Side-chain preferences of a minibinder against a Streptomyces STAS domain

A loop phenylalanine marks the site studied here on a STAS domain-containing protein from Streptomyces, beside helices rich in leucine and isoleucine. All structures and binding effects below are model predictions, so experiments might show something different.

Target sequence: MTSHSSHSAAESLPVVCLRGEYDLDNLAALQAQIEAVIAAHGRVVLDASGITFADSTFLGAIIDVHRRTDLRVADPSPMVARLLDLVGINTFLRIYPTVDDALAATTPITGPTS

Starting binder, 74 residues: SREEREALHVFMFKHLLKNLKKDFPDIYEKYKDQIEKVLKKIKEGKTSEVYSKLKRLQSDLYRAVFKKEAAENQ

Modelled complex:
């Protein structure tokens, strides 16, 4: 998989694939990418399987989005899973073992009437 | 909102500190003066004054933990 592969927010699934390191240096670009997907789909799934490093500023940014939109985290790498545990926010986010699980999860509150 | 973001970072910081005291006391001790200064401002209701320092300190603490755990998993 190359660094040129990226999900287009407007043309496919509401999935943002994360790779490499996420910290203060690239949060603005990440936020813009997430906002584009939300604008197109009304929700976003973050594929966290390729994250090799992240810190609490990354978590703060995605929780900020979660509080105002439907954001789900899928397939967190061991590093990300450890970070979530260390800072105590596992229960603040919707976390799924796979992207397919995250996409399939629904908000059943409105039921079949739509 | 600004207040919700500040509260979130304070929550994460306090949880991280609890884990550091328990599992990484050497890291906690190295940063103790900075930790205590930030905590004092938070108790005084002055989180906004130290918000940038809080985020940086939390990131540095986590990086220290991450490096230590990565070395142990070799």
């Amino acid at each position: 998989m190359t660094s040129h592969s990226s999900h287009s927010a407007a043309e496919s699934l509401p999935v943002v694939c994360l790779r490499g390191e996420y910290d203060l240096d690239n949060l603005a670009a990440l936020q813009a990418q997430i906002e584009a997907v939300i604008a197109a789909h009304g929700r976003v799934v973050l594929d966290a399987s390729g994250i090799t490093f992240a810190d609490s500023t990354f978590l703060g940014a995605i929780i900020d989005v979660h509080r105002r939109t439907d954001l789900r985290v899928a397939d967190p790498s061991p590093m990300v899973a450890r970070l979530l545990d260390l800072v105590g926010i596992n229960t603040f986010l919707r976390i799924y073992p796979t992207v397919d699980d995250a996409l399939a999860a629904t908000t059943p509150i409105t039921g079949p009437t739509s | 909102s600004r207040e919700e973001r500040e509260a979130l970072h304070v929550f994460m910081f306090k949880h991280l500190l609890k884990n550091l005291k328990k599992d990484f006391p050497d890291i906690y001790e190295k940063y103790k003066d900075q930790i205590e200064k930030v905590l004092k401002k938070i108790k005084e209701g002055k989180t906004s004054e130290v918000y940038s320092k809080l985020k940086r300190l939390q990131s540095d603490l986590y990086r220290a933990v991450f490096k230590k755990e990565a070395a142990e998993n070799q």

Binder helix 1 lies against target L59, I63, L86 to I89 and F92. Helix 3 covers that phenylalanine, F53, along with D55, S56, M79 and R82. Each mutant is made from, and compared with, the best design so far. Mutations always refer to the binder.

E69Q alters a helix 3 glutamate that forms a salt bridge with target R82. The mutation is predicted to destabilize the complex. Q69 only grazes R82, suggesting that the negative charge matters. E69 stays.

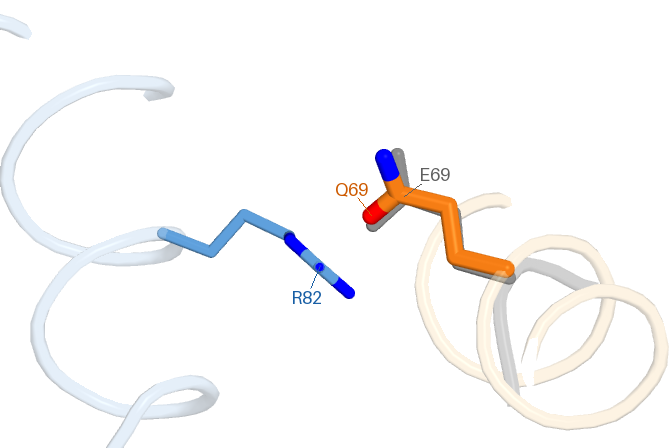
E69Q beside target R82, with the old side chain gray, the new one orange and the target blue. Only one of the repeated predictions is pictured each time, with dashes for its possible hydrogen bonds; the text follows the consensus of the predictions, so the two can differ.

K55Y replaces a helix 3 lysine that hardly reaches target S56 and T57. Predicted affinity is roughly maintained. Y55 packs against both, but binder N19 loses its packing on target L86, perhaps offsetting the gain. The mutation is not kept.

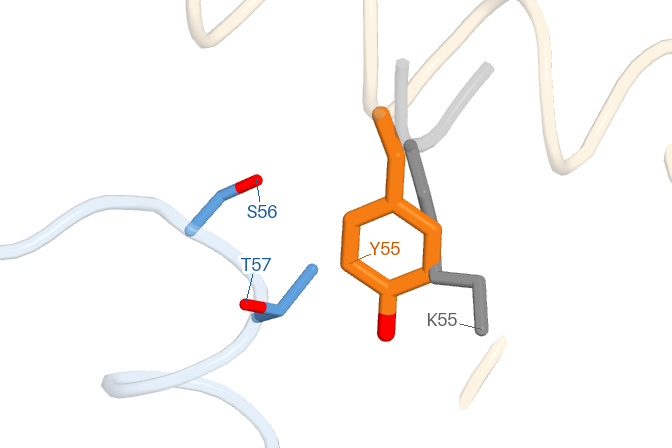
K55Y with target S56 and T57.

F66I changes a helix 3 ring resting on target F53 and M79. The modelled interface is plausibly as stable as before. I66 leaves both and merely brushes R82, so the ring appears dispensable. The starting design remains the reference.

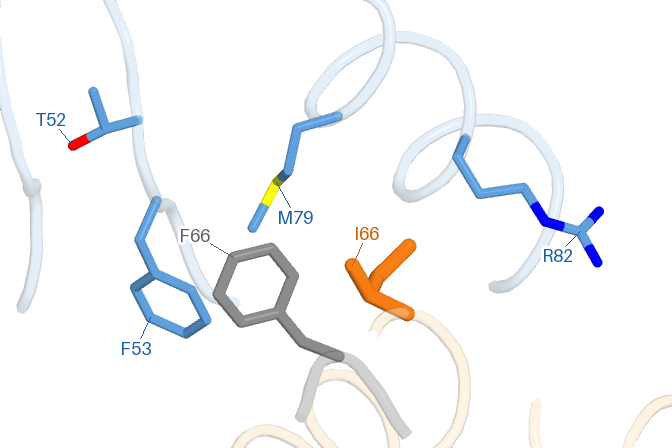
F66I with target F53, M79 and R82.

E4D, F24M and Q58E come together. E4 in helix 1 and F24 in a loop graze target R67 and R82, respectively, while Q58 in helix 3 packs and hydrogen-bonds with S56. Recognition is expected to continue largely unaltered. The new residues preserve those contacts, and binder R63 gains a salt bridge to target E21 without evident benefit. None is retained.

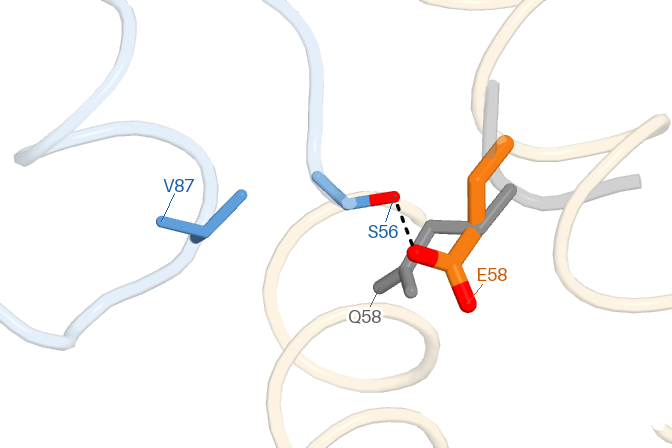
Q58E with target S56 and V87.

M12W enlarges a helix 1 methionine packed against target L59, V87 and I89. With it in the sequence, predicted affinity is far lower, and it is discarded. No reliable bound arrangement emerges. A rigid indole may not fit where flexible methionine does.

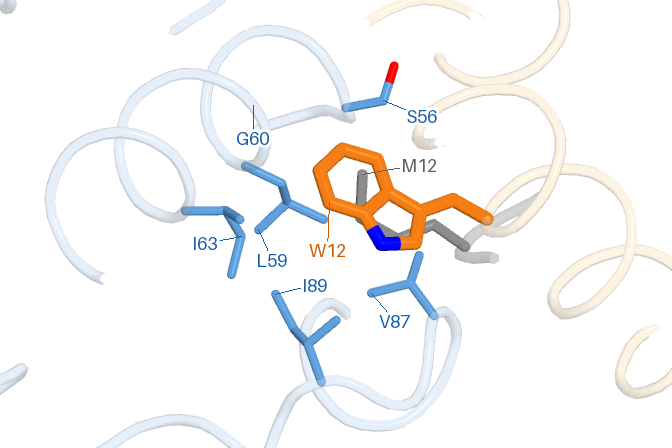
M12W with target L59, I63, V87 and I89.

L16A and Q58D shorten a helix 1 leucine lightly touching target L86 and V87, and the glutamine bonded to S56. The pair is predicted to destabilize the complex and is dropped. A16 packs on L86 and binder Y62 gains S56, while D58 touches S56 without the hydrogen bond. Aspartate may be too short, though L16A could also contribute.

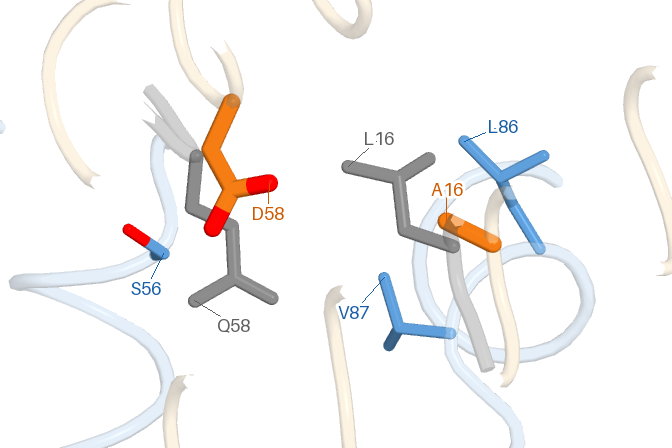
L16A and Q58D with target S56, L86 and V87.

F11V and K55E replace a helix 1 ring lying on target G88, I89 and F92, and the lysine near S56 and T57. Predicted affinity falls sharply, so neither is kept. The binder cannot be placed with confidence. Lost aromatic packing or a new acid near target D55 could be responsible.

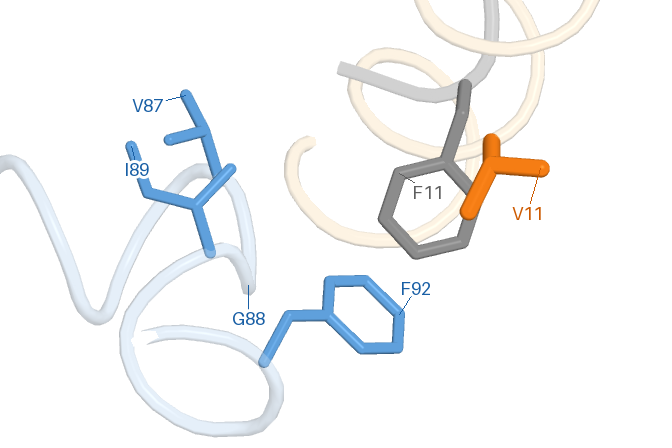
F11V with target G88, I89 and F92.

M12F and L16E alter the methionine on target L59, V87 and I89 and the leucine near L86 and V87. The modelled interface is plausibly much less stable, and both are rejected. No dependable complex is obtained. The ring may crowd the site, and the glutamate brings charge to a nonpolar surface.

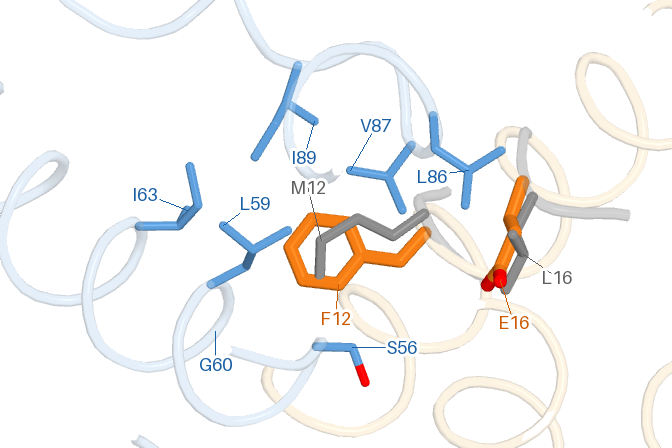
M12F and L16E with target L59, L86, V87 and I89.

M12E puts an acid against the same target L59, V87 and I89. Recognition is expected to deteriorate severely, so M12 stays. The bound position is again uncertain. Glutamate is close to methionine in size, which points to the cost of burying a charge.

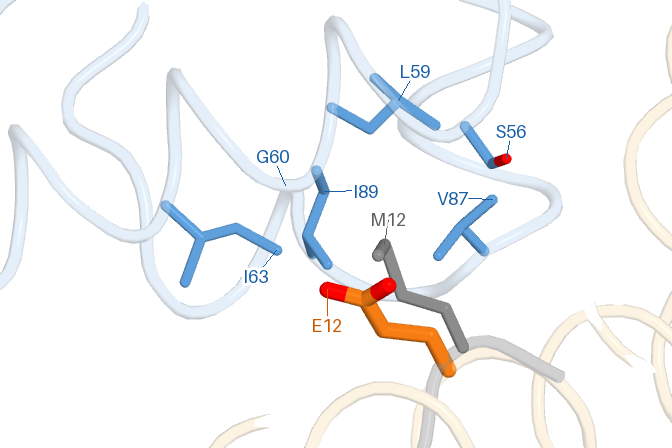
M12E with target L59, V87 and I89.

H15N, Y62F and F66L span both helices. H15 lies on target V87 and G88, and F66 on F53 and M79. Y62 contacts F53, D55, M79, L83 and L86 and hydrogen-bonds to the M79 backbone. With all three mutations, predicted affinity is higher, making this the best design so far. N15 hydrogen-bonds to the V87 backbone, and L66 keeps F53 and M79. F62 gives up the hydrogen bond and D55 but adds R82, while binder F11 loses G88. The new backbone bond or a more hydrophobic helix 3 may help, but the effects cannot be separated.

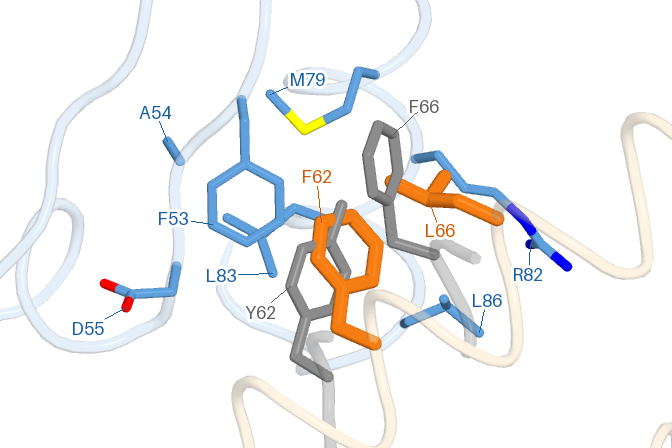
Y62F and F66L with target F53, D55, M79, R82, L83 and L86.

Q58M replaces a glutamine that now only packs on target S56. It is predicted to stabilize the complex and is carried forward. M58 keeps S56, binder L8 gains G60, and F62 trades M79 for D55 and S56. Binder M12 and S59 lose L59 and D55, respectively. A long nonpolar side chain may let the helices settle more favorably.

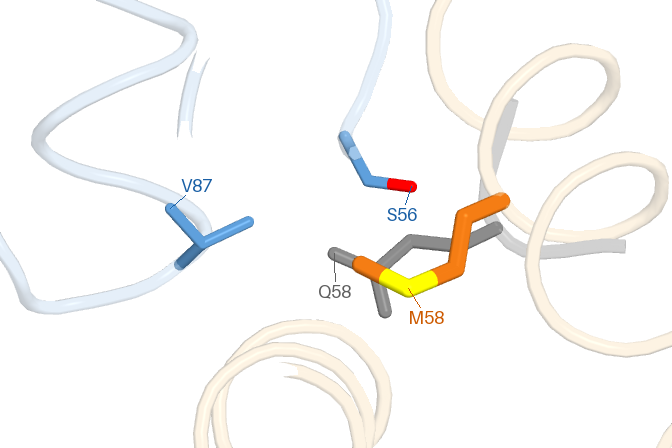
Q58M with target S56 and V87.

L8F and M58D change a helix 1 leucine on target G60 and I63, and the methionine on S56. The mutant's predicted affinity drops steeply, and it is set aside. F8 leaves G60 and reaches I89 and F92, and D58 hydrogen-bonds to S56. Binder F62 loses D55, S56 and L59 while gaining L86. Either mutation may displace the binder, and an S56 hydrogen bond does not appear to compensate.

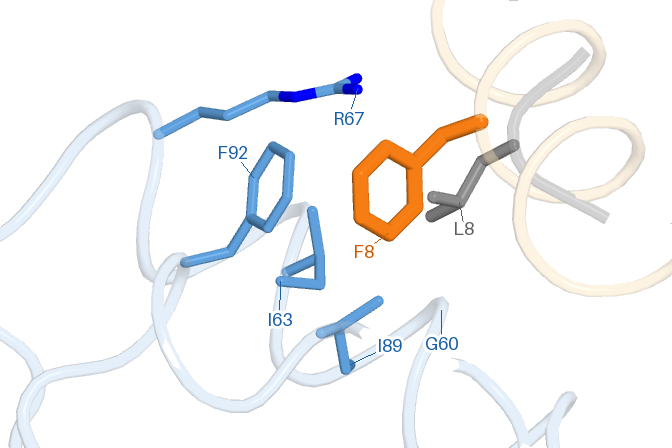
L8F with target G60, I63, I89 and F92.

F11L and N15F replace the ring on target F92 and the asparagine bonded to the V87 backbone. The modelled interface is plausibly far less stable, so both are dropped. L11 has no lasting contact, and F15 packs on L86, V87 and G88 without the hydrogen bond. Binder L8 loses G60, and L16 loses a backbone hydrogen bond to L86. Extra packing seems a poor exchange for these interactions.

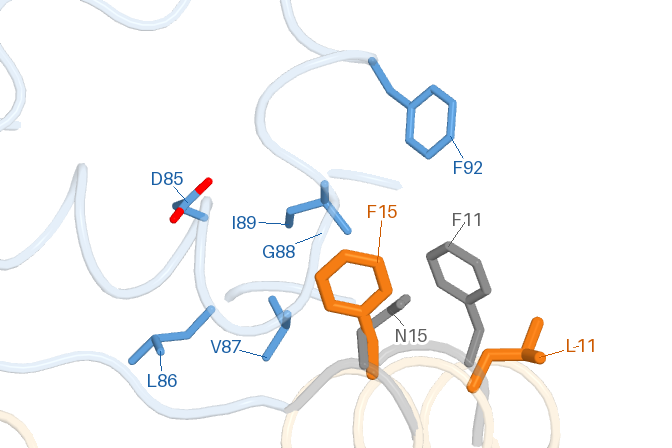
N15F and F11L with target L86, V87, G88 and F92.

L8A, L16I and R63K affect the leucine on target G60 and I63, the leucine backbone-bonded to L86, and a helix 3 arginine on F53. Recognition is expected to deteriorate, and none is kept. A8 retains only I63, I16 packs on L86 without the bond, and K63 makes no persistent contact. Binder F62 and L66 also leave F53, so uncovering that ring may contribute.

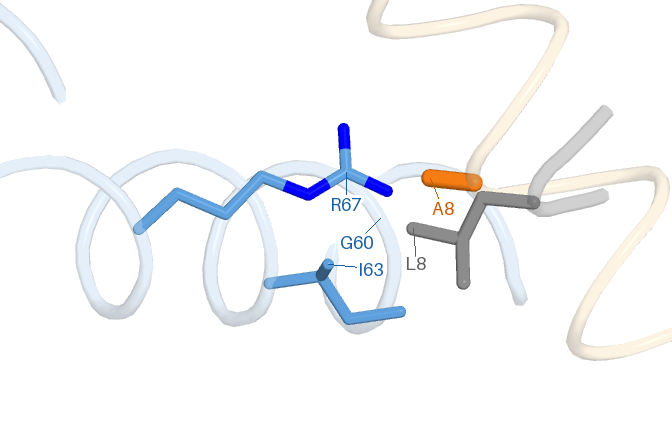
L8A with target G60, I63 and R67.

K55I replaces the lysine that skims target S56 and T57. Once it is in the sequence, predicted affinity is higher, and it joins the best design so far. I55 packs on T57. Tyrosine also reached T57, without benefit in the starting design, so a compact hydrophobe may fit this edge better.

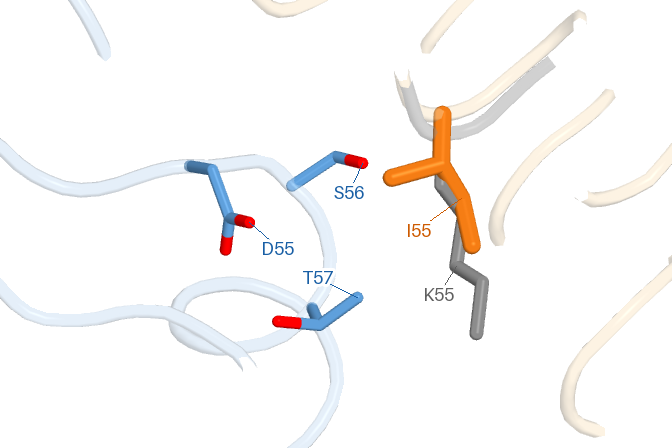
K55I with target D55, S56 and T57.

E4Q and N19A change the glutamate grazing target R67 and a helix 1 asparagine hydrogen-bonded to the L86 backbone. The pair leaves the predicted stability about unchanged and is not adopted. Q4 still grazes R67, and A19 only brushes L86, suggesting that this hydrogen bond contributes little.

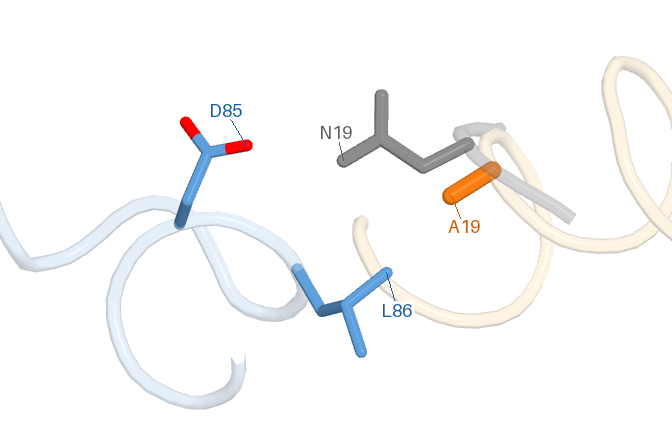
N19A with target D85 and L86.

E4A and F24H replace residues marginally touching target R67 and R82, respectively. Predicted affinity increases, and both are kept. A4 has no sustained contact and H24 still grazes R82, but binder D23 gains a salt bridge to R82. That bridge may explain the gain, though neither mutation can be credited alone.

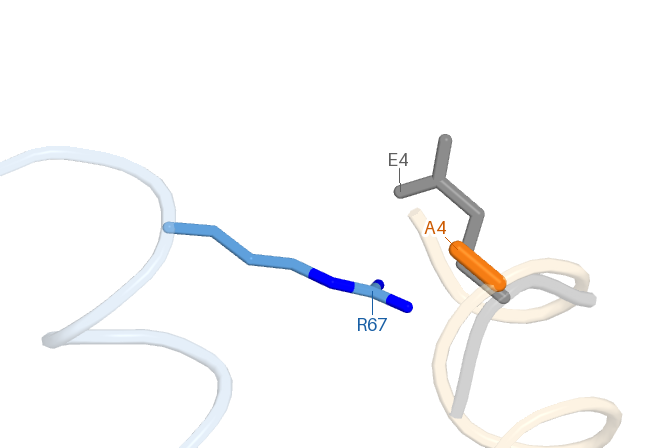
E4A with target R67.

This mutant is the best overall, carrying E4A, H15N, F24H, K55I, Q58M, Y62F and F66L. Its interface is modelled with confidence, and it is predicted to bind far better than the starting design.

Final sequence: SREAREALHVFMFKNLLKNLKKDHPDIYEKYKDQIEKVLKKIKEGKTSEVYSKLIRLMSDLFRAVLKKEAAENQ

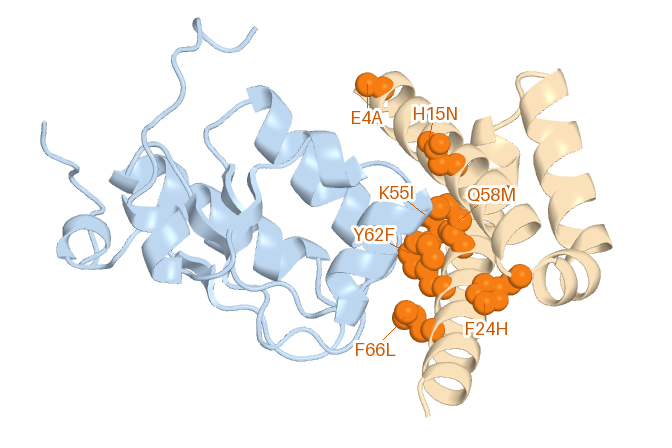
The final complex, with the target pale blue, the binder pale orange and side chains that differ from the start as orange spheres.

The predictions favor a hydrophobic center with polar contacts around it. On binder helix 1, they favor methionine at 12 against target V87 and I89, where tryptophan and glutamate are each very damaging. Leucine at 8 against G60 and I63, phenylalanine at 11 against F92, asparagine at 15 beside V87 and leucine at 16 beside L86 are also favored, although these were changed only in combinations.

On helix 3, the predictions favor isoleucine at 55 on target T57 and methionine at 58 on S56, with F62, R63 and L66 covering target F53. Target R82 is best met by acids, here binder E69 and D23. The changes to avoid are bulky rings or charge at 12, neutralizing 69 and, less certainly, aspartate at 58 or a smaller side chain at 11.